Substitutions in an antibody Fv against lymphotoxin-alpha

The surface covered by this Fv lay almost entirely on beta strands of lymphotoxin-alpha from Notamacropus eugenii, where aromatic and aliphatic side chains sat among polar and acidic ones. All structures, and all judgments of whether binding rose or fell, were computed rather than measured.

Target: APNPDNSHSSSPAPPQTAQHLSQKSLKRETLKPAAHLVGDPSVQDSIHWRANTDHAFLRHGFSLSNNSLLVPTSGLYFVYSQVVFSGASCSEITPTLLYLSHEVLLFSSKYQVHVPLLSAQKSVCSGTQGPWMRSVYQGAVFLLTQGDRLSTYTDGVSHLLQSPSSVFFGAFAL

Starting Fv: VH: QITLKESGPTLVKPTQTLTLTCTVSGFSLTNYRIHWIRQPPGKALEWLGVILSGNRKDYNAAFMSRLTITKDNSKNQVVLTMNNMDPVDTATYYCARSLPTMYYLDYWGQGTLVTVSS VL: DIQMTQSPSSLSASVGDRVTITCKASQDVNNRLAWYQQKPGKAPKLLIYDASSLHTGVPDRFSGSGYGTDFTFTISSLQPEDIATYFCQQNYTFLATFGQGTKLEIK

Structure prediction before any mutation:
């Protein structure tokens, strides 16, 4: 009886085609930039993005510097980010609303200024008793130019639920 | 009641450092952004910079080499420091607030006139 | 930088008149435009945000319109207490920029 080989997590070896037209570089021409970053919970006053841990990655030309993704080629990109805010309970002594926000910013290489691409805010503590939590996920398609940078702005970092599955930021070419 | 109040010296000599304090009441600095804006006599308002509810700051590039904005959430204070003052920096200085992601300025302080002269 | 140009720079009108001030941005700022009123010796007051939304407590004789680069501010029936300088502000970018202002006087 045939046994599936459970030790085979790798693909079978490709056929030996010495003259195969992989030299056409279709893989390189169709390799699409992609990035997925996760937050560093040890940073308290902002979200510090990482690509070297958990399921985070940089692929096919994306790079991370100055806490920003550098767009490697012009084209259409899906850009996304999620944060989760949480807190213990709202104080009756200070019953004002708590406003939390998360934005994805574009630094345009052409204009040399930051422009918000995605913006979301949440308010909490409008009479709420007990622990609270608010998830913010945003994503959309944008036409980006090589050399543009993507970054995030967050108000309420002290309330972030820092984990790789809760706080992430990424983009990929279509 | 929401208030912002600027305080500090009203006369500064050329080359000196200006330090202004914005004291807020009726809201928390952990929830709002604080901007500094100035208005030279008879001229348009100039945006100087902002400090977010955290510690991130952004400055007008024209002033970036001379400006620092800091805050102390427990004292309800935001501090503007501007180095190397010159007579052209004579202006009324305002602090103002905005909600996160909304950059219009819904409440302003009364302003403090700072004169730079010898 | 996104430059904001207001027109006119000064304006005289009579009580009851309709007053119109325009603001032009050097680049598209979507609807991210605010209008402020500044009376002599006083802090600016927010009148309109997001091009057309009235701030709390602002009388309904004030209105705004526009999108992109061309914006209009209107006082439908001028009142004596409306003597002030009016200015616009784009807040589409972090480097917020202000118009140079329109000084409004009563004849």
């Amino acid at each position: 009886a045939p046994n599936p080989d459970n030790s085979h997590s790798s693909s079978p070896a490709p056929p030996q085609t010495a003259q195969h037209l992989s030299q056409k570089s279709l893989k390189r021409e169709t390799l699409k930039p992609a990035a997925h970053l996760v937050g560093d919970p040890s940073v308290q006053d902002s979200i510090h993005w990482r690509a070297n841990t958990d399921h985070a990655f940089l692929r096919h030309g994306f790079s991370l510097s100055n806490n920003s993704l550098l767009v490697p080629t012009s084209g259409l990109y899906f850009v996304y980010s999620q944060v989760v805010f949480s807190g213990a309970s709202c104080s009756e002594i200070t019953p004002t609303l708590l406003y939390l926000s998360h934005e994805v910013l574009l630094f345009s290489s052409k204009y040399q200024v930051h422009v918000p691409l995605l913006s979301a805010q949440k308010s909490v503590c409008s009479g709420t008793q007990g622990p609270w939590m608010r998830s913010v996920y945003q994503g959309a398609v944008f036409l980006l130019t090589q050399g543009d940078r993507l970054s995030t702005y967050t108000d309420g970092v002290s309330h972030l639920l820092q984990s790789p599955s809760s706080v992430f930021f990424g983009a990929f070419a279509l | 009641q929401i208030t912002l109040k600027e305080s500090g010296p009203t006369l500064v000599k050329p080359t000196q450092t200006l330090t202004l304090t914005c004291t807020v009441s009726g809201f928390s600095l952990t929830n709002y952004r604080i901007h500094w804006i100035r208005q030279p006599p008879g001229k348009a308002l100039e945006w100087l910079g902002v400090i977010l509810s955290g510690n991130r700051k952004d400055y007008n590039a024209a002033f970036m080499s001379r400006l620092t904005i800091t805050k102390d959430n427990s004292k309800n204070q935001v501090v503007l420091t501007m180095n190397n003052m010159d007579p052209v920096d004579t202006a009324t200085y305002y602090c103002a607030r905005s909600l996160p992601t909304m950059y219009y300025l819904d409440y302003w302080g009364q302003g403090t006139l700072v004169t730079v002269s010898s | 930088d996104i430059q904001m140009t207001q027109s006119p720079s000064s304006l005289s009108a009579s009580v009851g008149d309709r007053v119109t001030i325009t603001c032009k941005a050097s680049q598209d700022v979507n609807n991210r435009l605010a209008w402020y009123q500044q009376k002599p010796g006083k802090a600016p007051k927010l009148l309109i945000y997001d091009a057309s939304s009235l701030h709390t407590g602002v009388p309904d004789r004030f209105s705004g319109s526009g999108y992109g680069t061309d914006f209009t501010f209107t006082i439908s029936s001028l009142q004596p207490e409306d003597i002030a300088t009016y200015f616009c502000q784009q807040n589409y970018t972090f480097l917020a920029t202000f118009g140079q202002g329109t000084k409004l006087e009563i004849k």

Binder residues carry a VH or VL label and are numbered sequentially along each chain, not by an antibody scheme. Each mutant was compared with the template, the best design up to that point. The first template was the starting Fv, which could not be placed reliably on the target.

1. With VL Y92W and VL T93Q, the predicted hold of the binder on the target loosened. These CDR-L3 substitutions enlarged an aromatic ring and replaced a short, branched alcohol with a longer amide. Neither template nor mutant had a dependable binding mode, so no particular contact could be blamed.

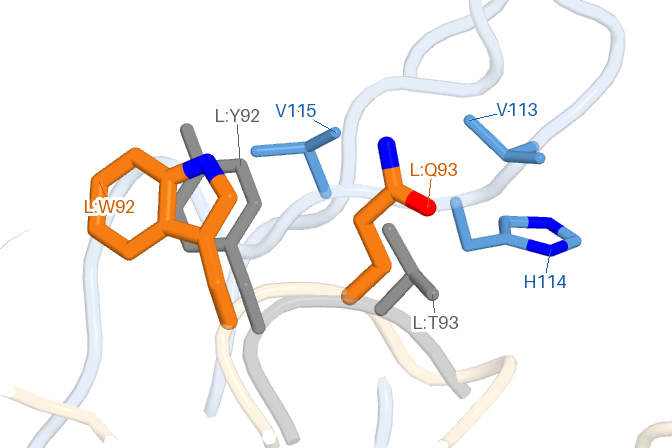
VL Y92W and VL T93Q near target V113, H114 and V115, with old side chains in gray, new ones in orange and target residues in blue. Dashes in these pictures mark polar contacts in a single prediction; the discussion ignores those that don't recur across predictions.

2. Swapped into the template, VH S53D and VH L99F impaired modelled binding. One put a negative charge in CDR-H2, and the other a bulky ring in CDR-H3. The placement of the Fv remained uncertain, and the two effects could not be separated.

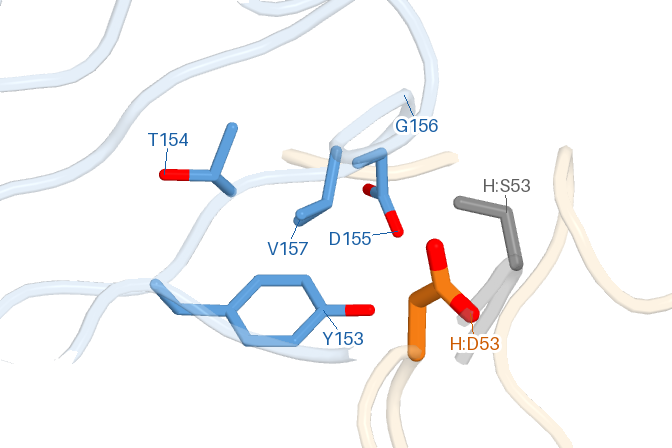
VH S53D beside the target stretch from Y153 to V157.

3. With VL F94R introduced, the computed affinity fell. A hydrophobic ring in CDR-L3 became a flexible, charged side chain. Arginine is costly to bury without a partner, which may have mattered, but there was no trustworthy geometry to check this against.

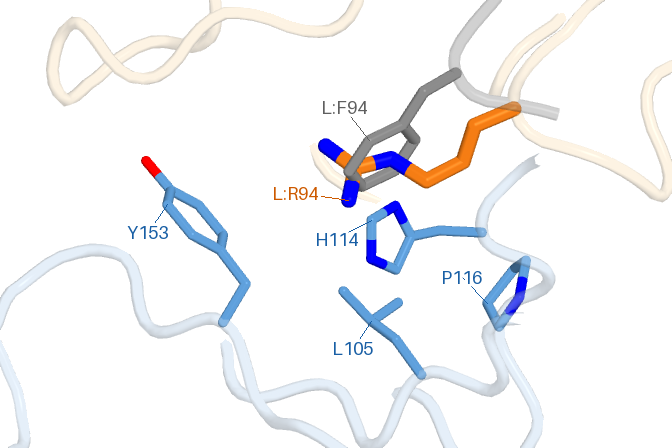
VL F94R with target L105, H114, P116 and Y153.

4. With VH G54N and VH N55D, the binder's predicted grip weakened. CDR-H2 gained a negative charge and lost a glycine, the residue that best tolerates tight turns and close approaches. The interface was too uncertain to show which change mattered.

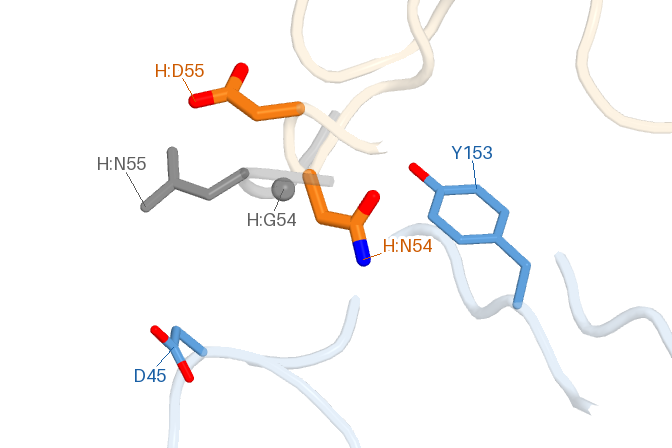
VH G54N and VH N55D with target D45 and Y153.

5. Placed in the template, VH D58S reduced predicted binding. Serine shortened this CDR-H2 side chain and removed its charge. The result suggested that the carboxylate was useful, although neither model reliably identified a partner for it.

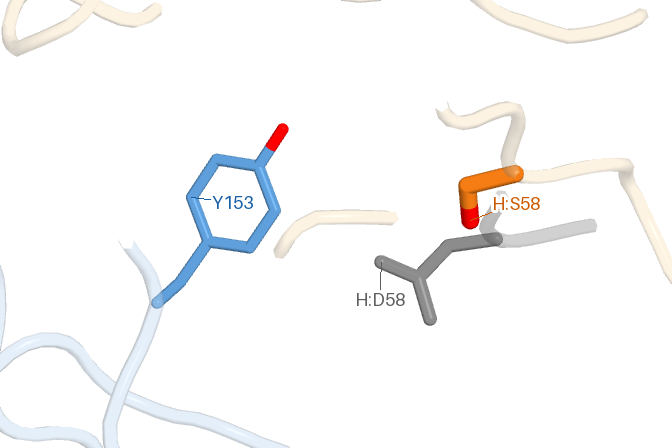
VH D58S shown with target Y153.

6. With VH R33Y introduced, the expected affinity dropped. CDR-H1 exchanged a positive charge for a neutral phenol. Weaker attraction to the target's acidic residues was a plausible cause, but the binding mode was still unresolved.

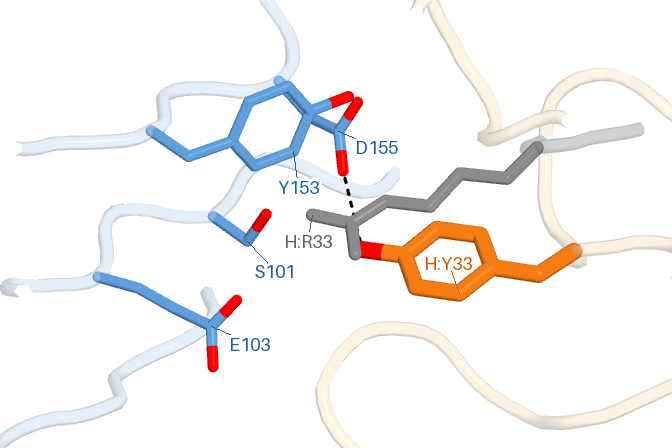
VH R33Y with target S101, E103, Y153 and D155.

7. With VH N55R and VH Y103R, the modelled hold on the target slackened. CDR-H2 and CDR-H3 each gained an arginine, the latter at the cost of an aromatic ring. No contacts could be assigned with confidence, but extra positive charge was apparently not enough to help.

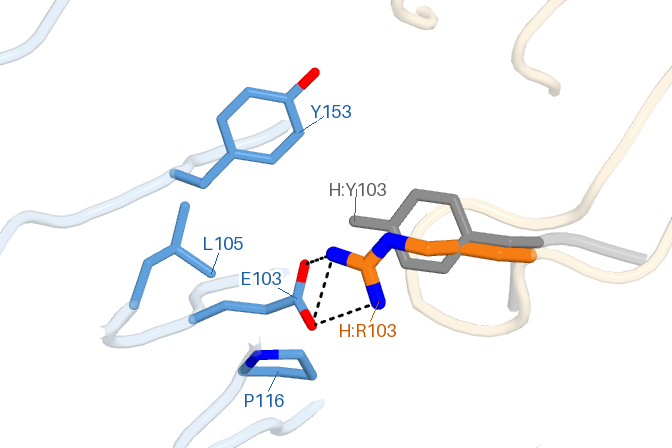
VH Y103R with target E103, L105, P116 and Y153.

8. Swapped into the template, VH P100K impaired computed binding. Proline restricts the backbone, so lysine may have made CDR-H3 floppier as well as more positive. Without a settled orientation for the Fv, contacts offered no explanation.

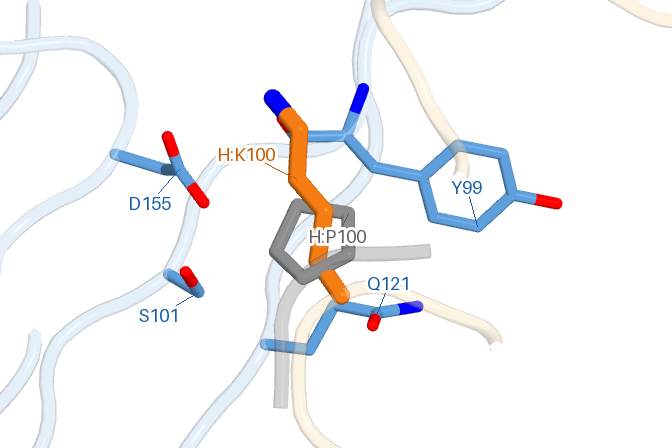
VH P100K with target Y99, S101, Q121 and D155.

9. With VH L52F introduced, the predicted affinity rose sharply. Where the leucine version had no reliable placement, the mutant adopted a defined one, with VH F52 in CDR-H2 resting against target Y153. A broad, flat ring probably matched the tyrosine better than a branched aliphatic group did. As the only substitution, it accounted for the gain, and this mutant became the template.

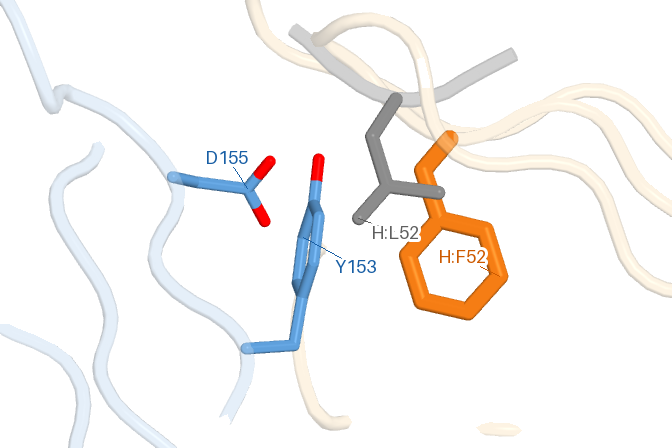
VH L52F with target Y153 and D155.

10. With VH R56F and VH M102K, the predicted hold tightened. In CDR-H2, VH R56 had hydrogen-bonded to target H114 and leaned on target Y153. Phenylalanine gave up the bond but kept the packing, placing a second ring against that tyrosine. VH position 102, in CDR-H3, made no lasting target contact as either methionine or lysine. Aromatic packing was a tempting explanation, but neither substitution was tested alone. Both were carried forward.

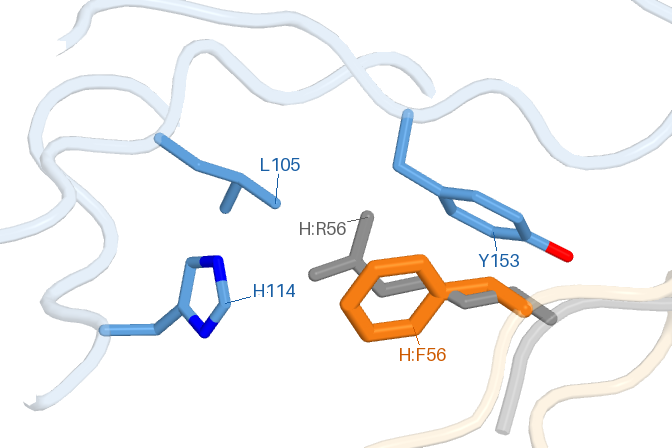
VH R56F with target L105, H114 and Y153.

11. Swapped into the template, VH F52M and VH Y103D severely impaired modelled binding. Methionine still touched target Y153, though without an aromatic face. In CDR-H3, VH Y103 had hydrogen-bonded to target E103 and lain against target P116. Aspartate did neither, and it brought a negative charge close to that glutamate. Repulsion and poorer packing probably both contributed, in unknown shares.

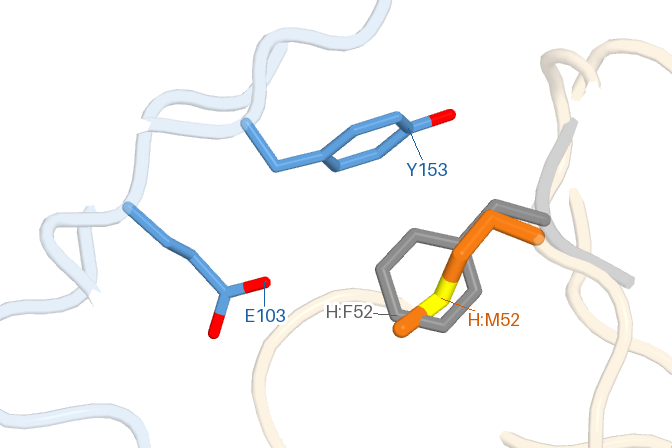
VH F52M with target E103 and Y153.

12. With VH Y103F introduced, the computed affinity fell steeply. Only a hydroxyl was removed, yet both the hydrogen bond to target E103 and the packing against target P116 disappeared. Farther away, VH N31 lost touch with target Y99, and VL Y92 with target V115. New contacts from VH F56 to target L105 and H114 did not compensate. The hydroxyl seemed to anchor the ring, and perhaps helped seat the whole Fv.

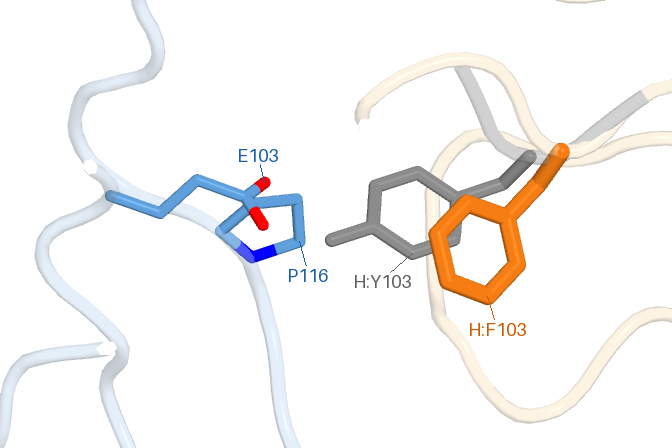
VH Y103F with target E103 and P116.

13. With VH L99E and VL F94L, the binder's predicted grip strengthened. VH L99 had rested on target Y99, whereas glutamate only grazed target Q121. VL L94 kept the main-chain hydrogen bond to target H114 and the packing against target H114 and P116, but no longer reached target L105. Meanwhile, VH F56 picked up target L105 and H114. The smaller leucine may have made room for that ring, although the pairing left the credit unassigned. Both substitutions entered the template.

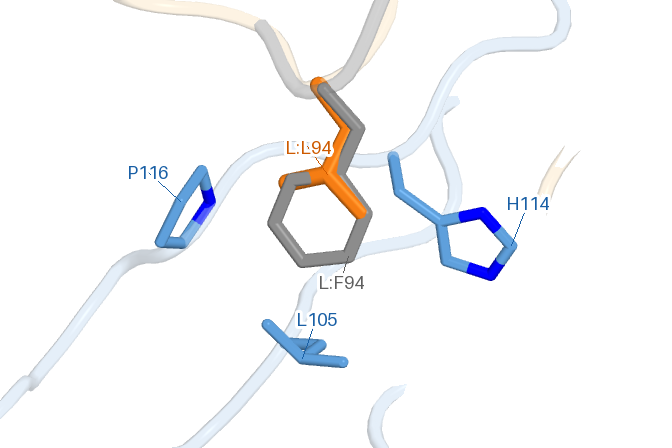
VL F94L with target L105, H114 and P116.

14. Placed in the template, VH G54I and VH D58M greatly weakened predicted binding. The backbone hydrogen bond from VH G54 to target Y153 gave way to simple packing by isoleucine. Methionine stayed against target H114 but lost the hydrogen bond that VH D58 had made to it. VH F56 also slipped off target L105 and H114, and a new hydrogen bond from VH N31 to the backbone of target L97 did not make up the difference. Hydrophobic bulk appeared to be a poor replacement for these polar CDR-H2 contacts.

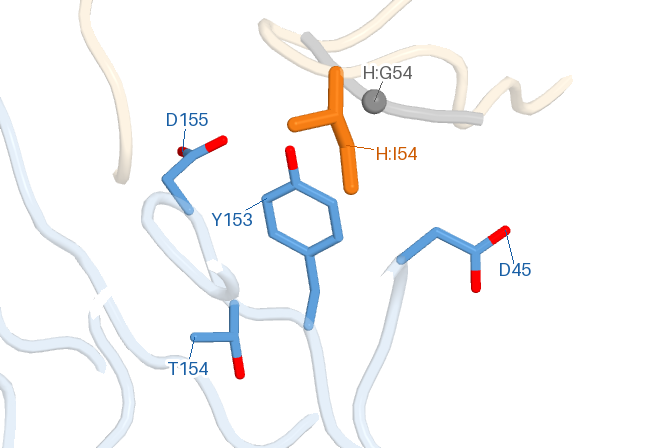
VH G54I with target D45, Y153, T154 and D155.

15. With VH D58L introduced, the expected affinity fell. Like methionine, leucine touched target H114 without hydrogen-bonding to it. Again VH F56 lost target L105 and H114, while VH N31 bonded to the backbone of target L97. Since small, polar serine had also fared worse here, the missing carboxylate was a likelier cause than bulk alone. The larger drop in mutant 14 hinted at an added cost from VH G54I, though the two mutants also differed at VH position 58.

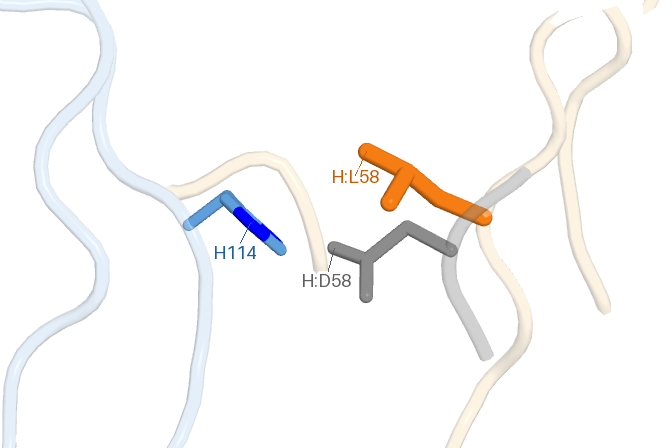
VH D58L with target H114.

The best design overall was mutant 13, which carried VH L52F, VH R56F, VH L99E, VH M102K and VL F94L. It was predicted to bind far better than the starting Fv, through a confidently modelled interface.

Final Fv: VH: QITLKESGPTLVKPTQTLTLTCTVSGFSLTNYRIHWIRQPPGKALEWLGVIFSGNFKDYNAAFMSRLTITKDNSKNQVVLTMNNMDPVDTATYYCARSEPTKYYLDYWGQGTLVTVSS VL: DIQMTQSPSSLSASVGDRVTITCKASQDVNNRLAWYQQKPGKAPKLLIYDASSLHTGVPDRFSGSGYGTDFTFTISSLQPEDIATYFCQQNYTLLATFGQGTKLEIK

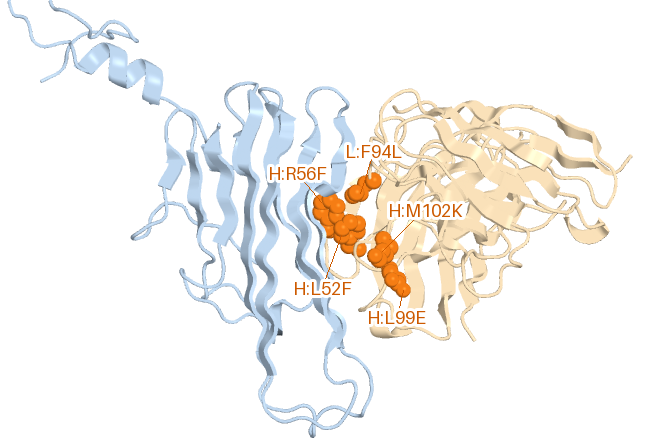
The whole final complex, with the target in pale blue, the binder in pale orange and side chains that differ from the start as orange spheres.

The predictions favored aromatic packing around target Y153, most clearly from VH F52. VH F56, which spanned target L105, H114 and Y153, fitted the same picture but arrived as part of a pair. Between them, glycine was preferred at VH position 54, where the backbone bonded to target Y153. Both double mutants that gave it a side chain fared worse.

The models also favored specific polar partners: VH R33 forming salt bridges with target E103 and D155, VH D58 bonding to target H114, and VH Y103 offering its hydroxyl to target E103 and its ring to target P116. VH T101 added packing against target E103 and S119, and VH N31 against target Y99, though neither was varied. CDR-L3 covered the target strand from V113 to P116 with uncharged side chains. There, VL Y92 met target V115, VL T93 and VL L95 met target V113, and a hydrophobic VL L94 paired backbone to backbone with target H114.

By these predictions, the things to avoid were an acid next to target E103, arginine at VL position 94, lysine in place of VH P100, and the loss of the polar group on VH R33, VH D58 or VH Y103, even through a substitution as conservative as tyrosine to phenylalanine.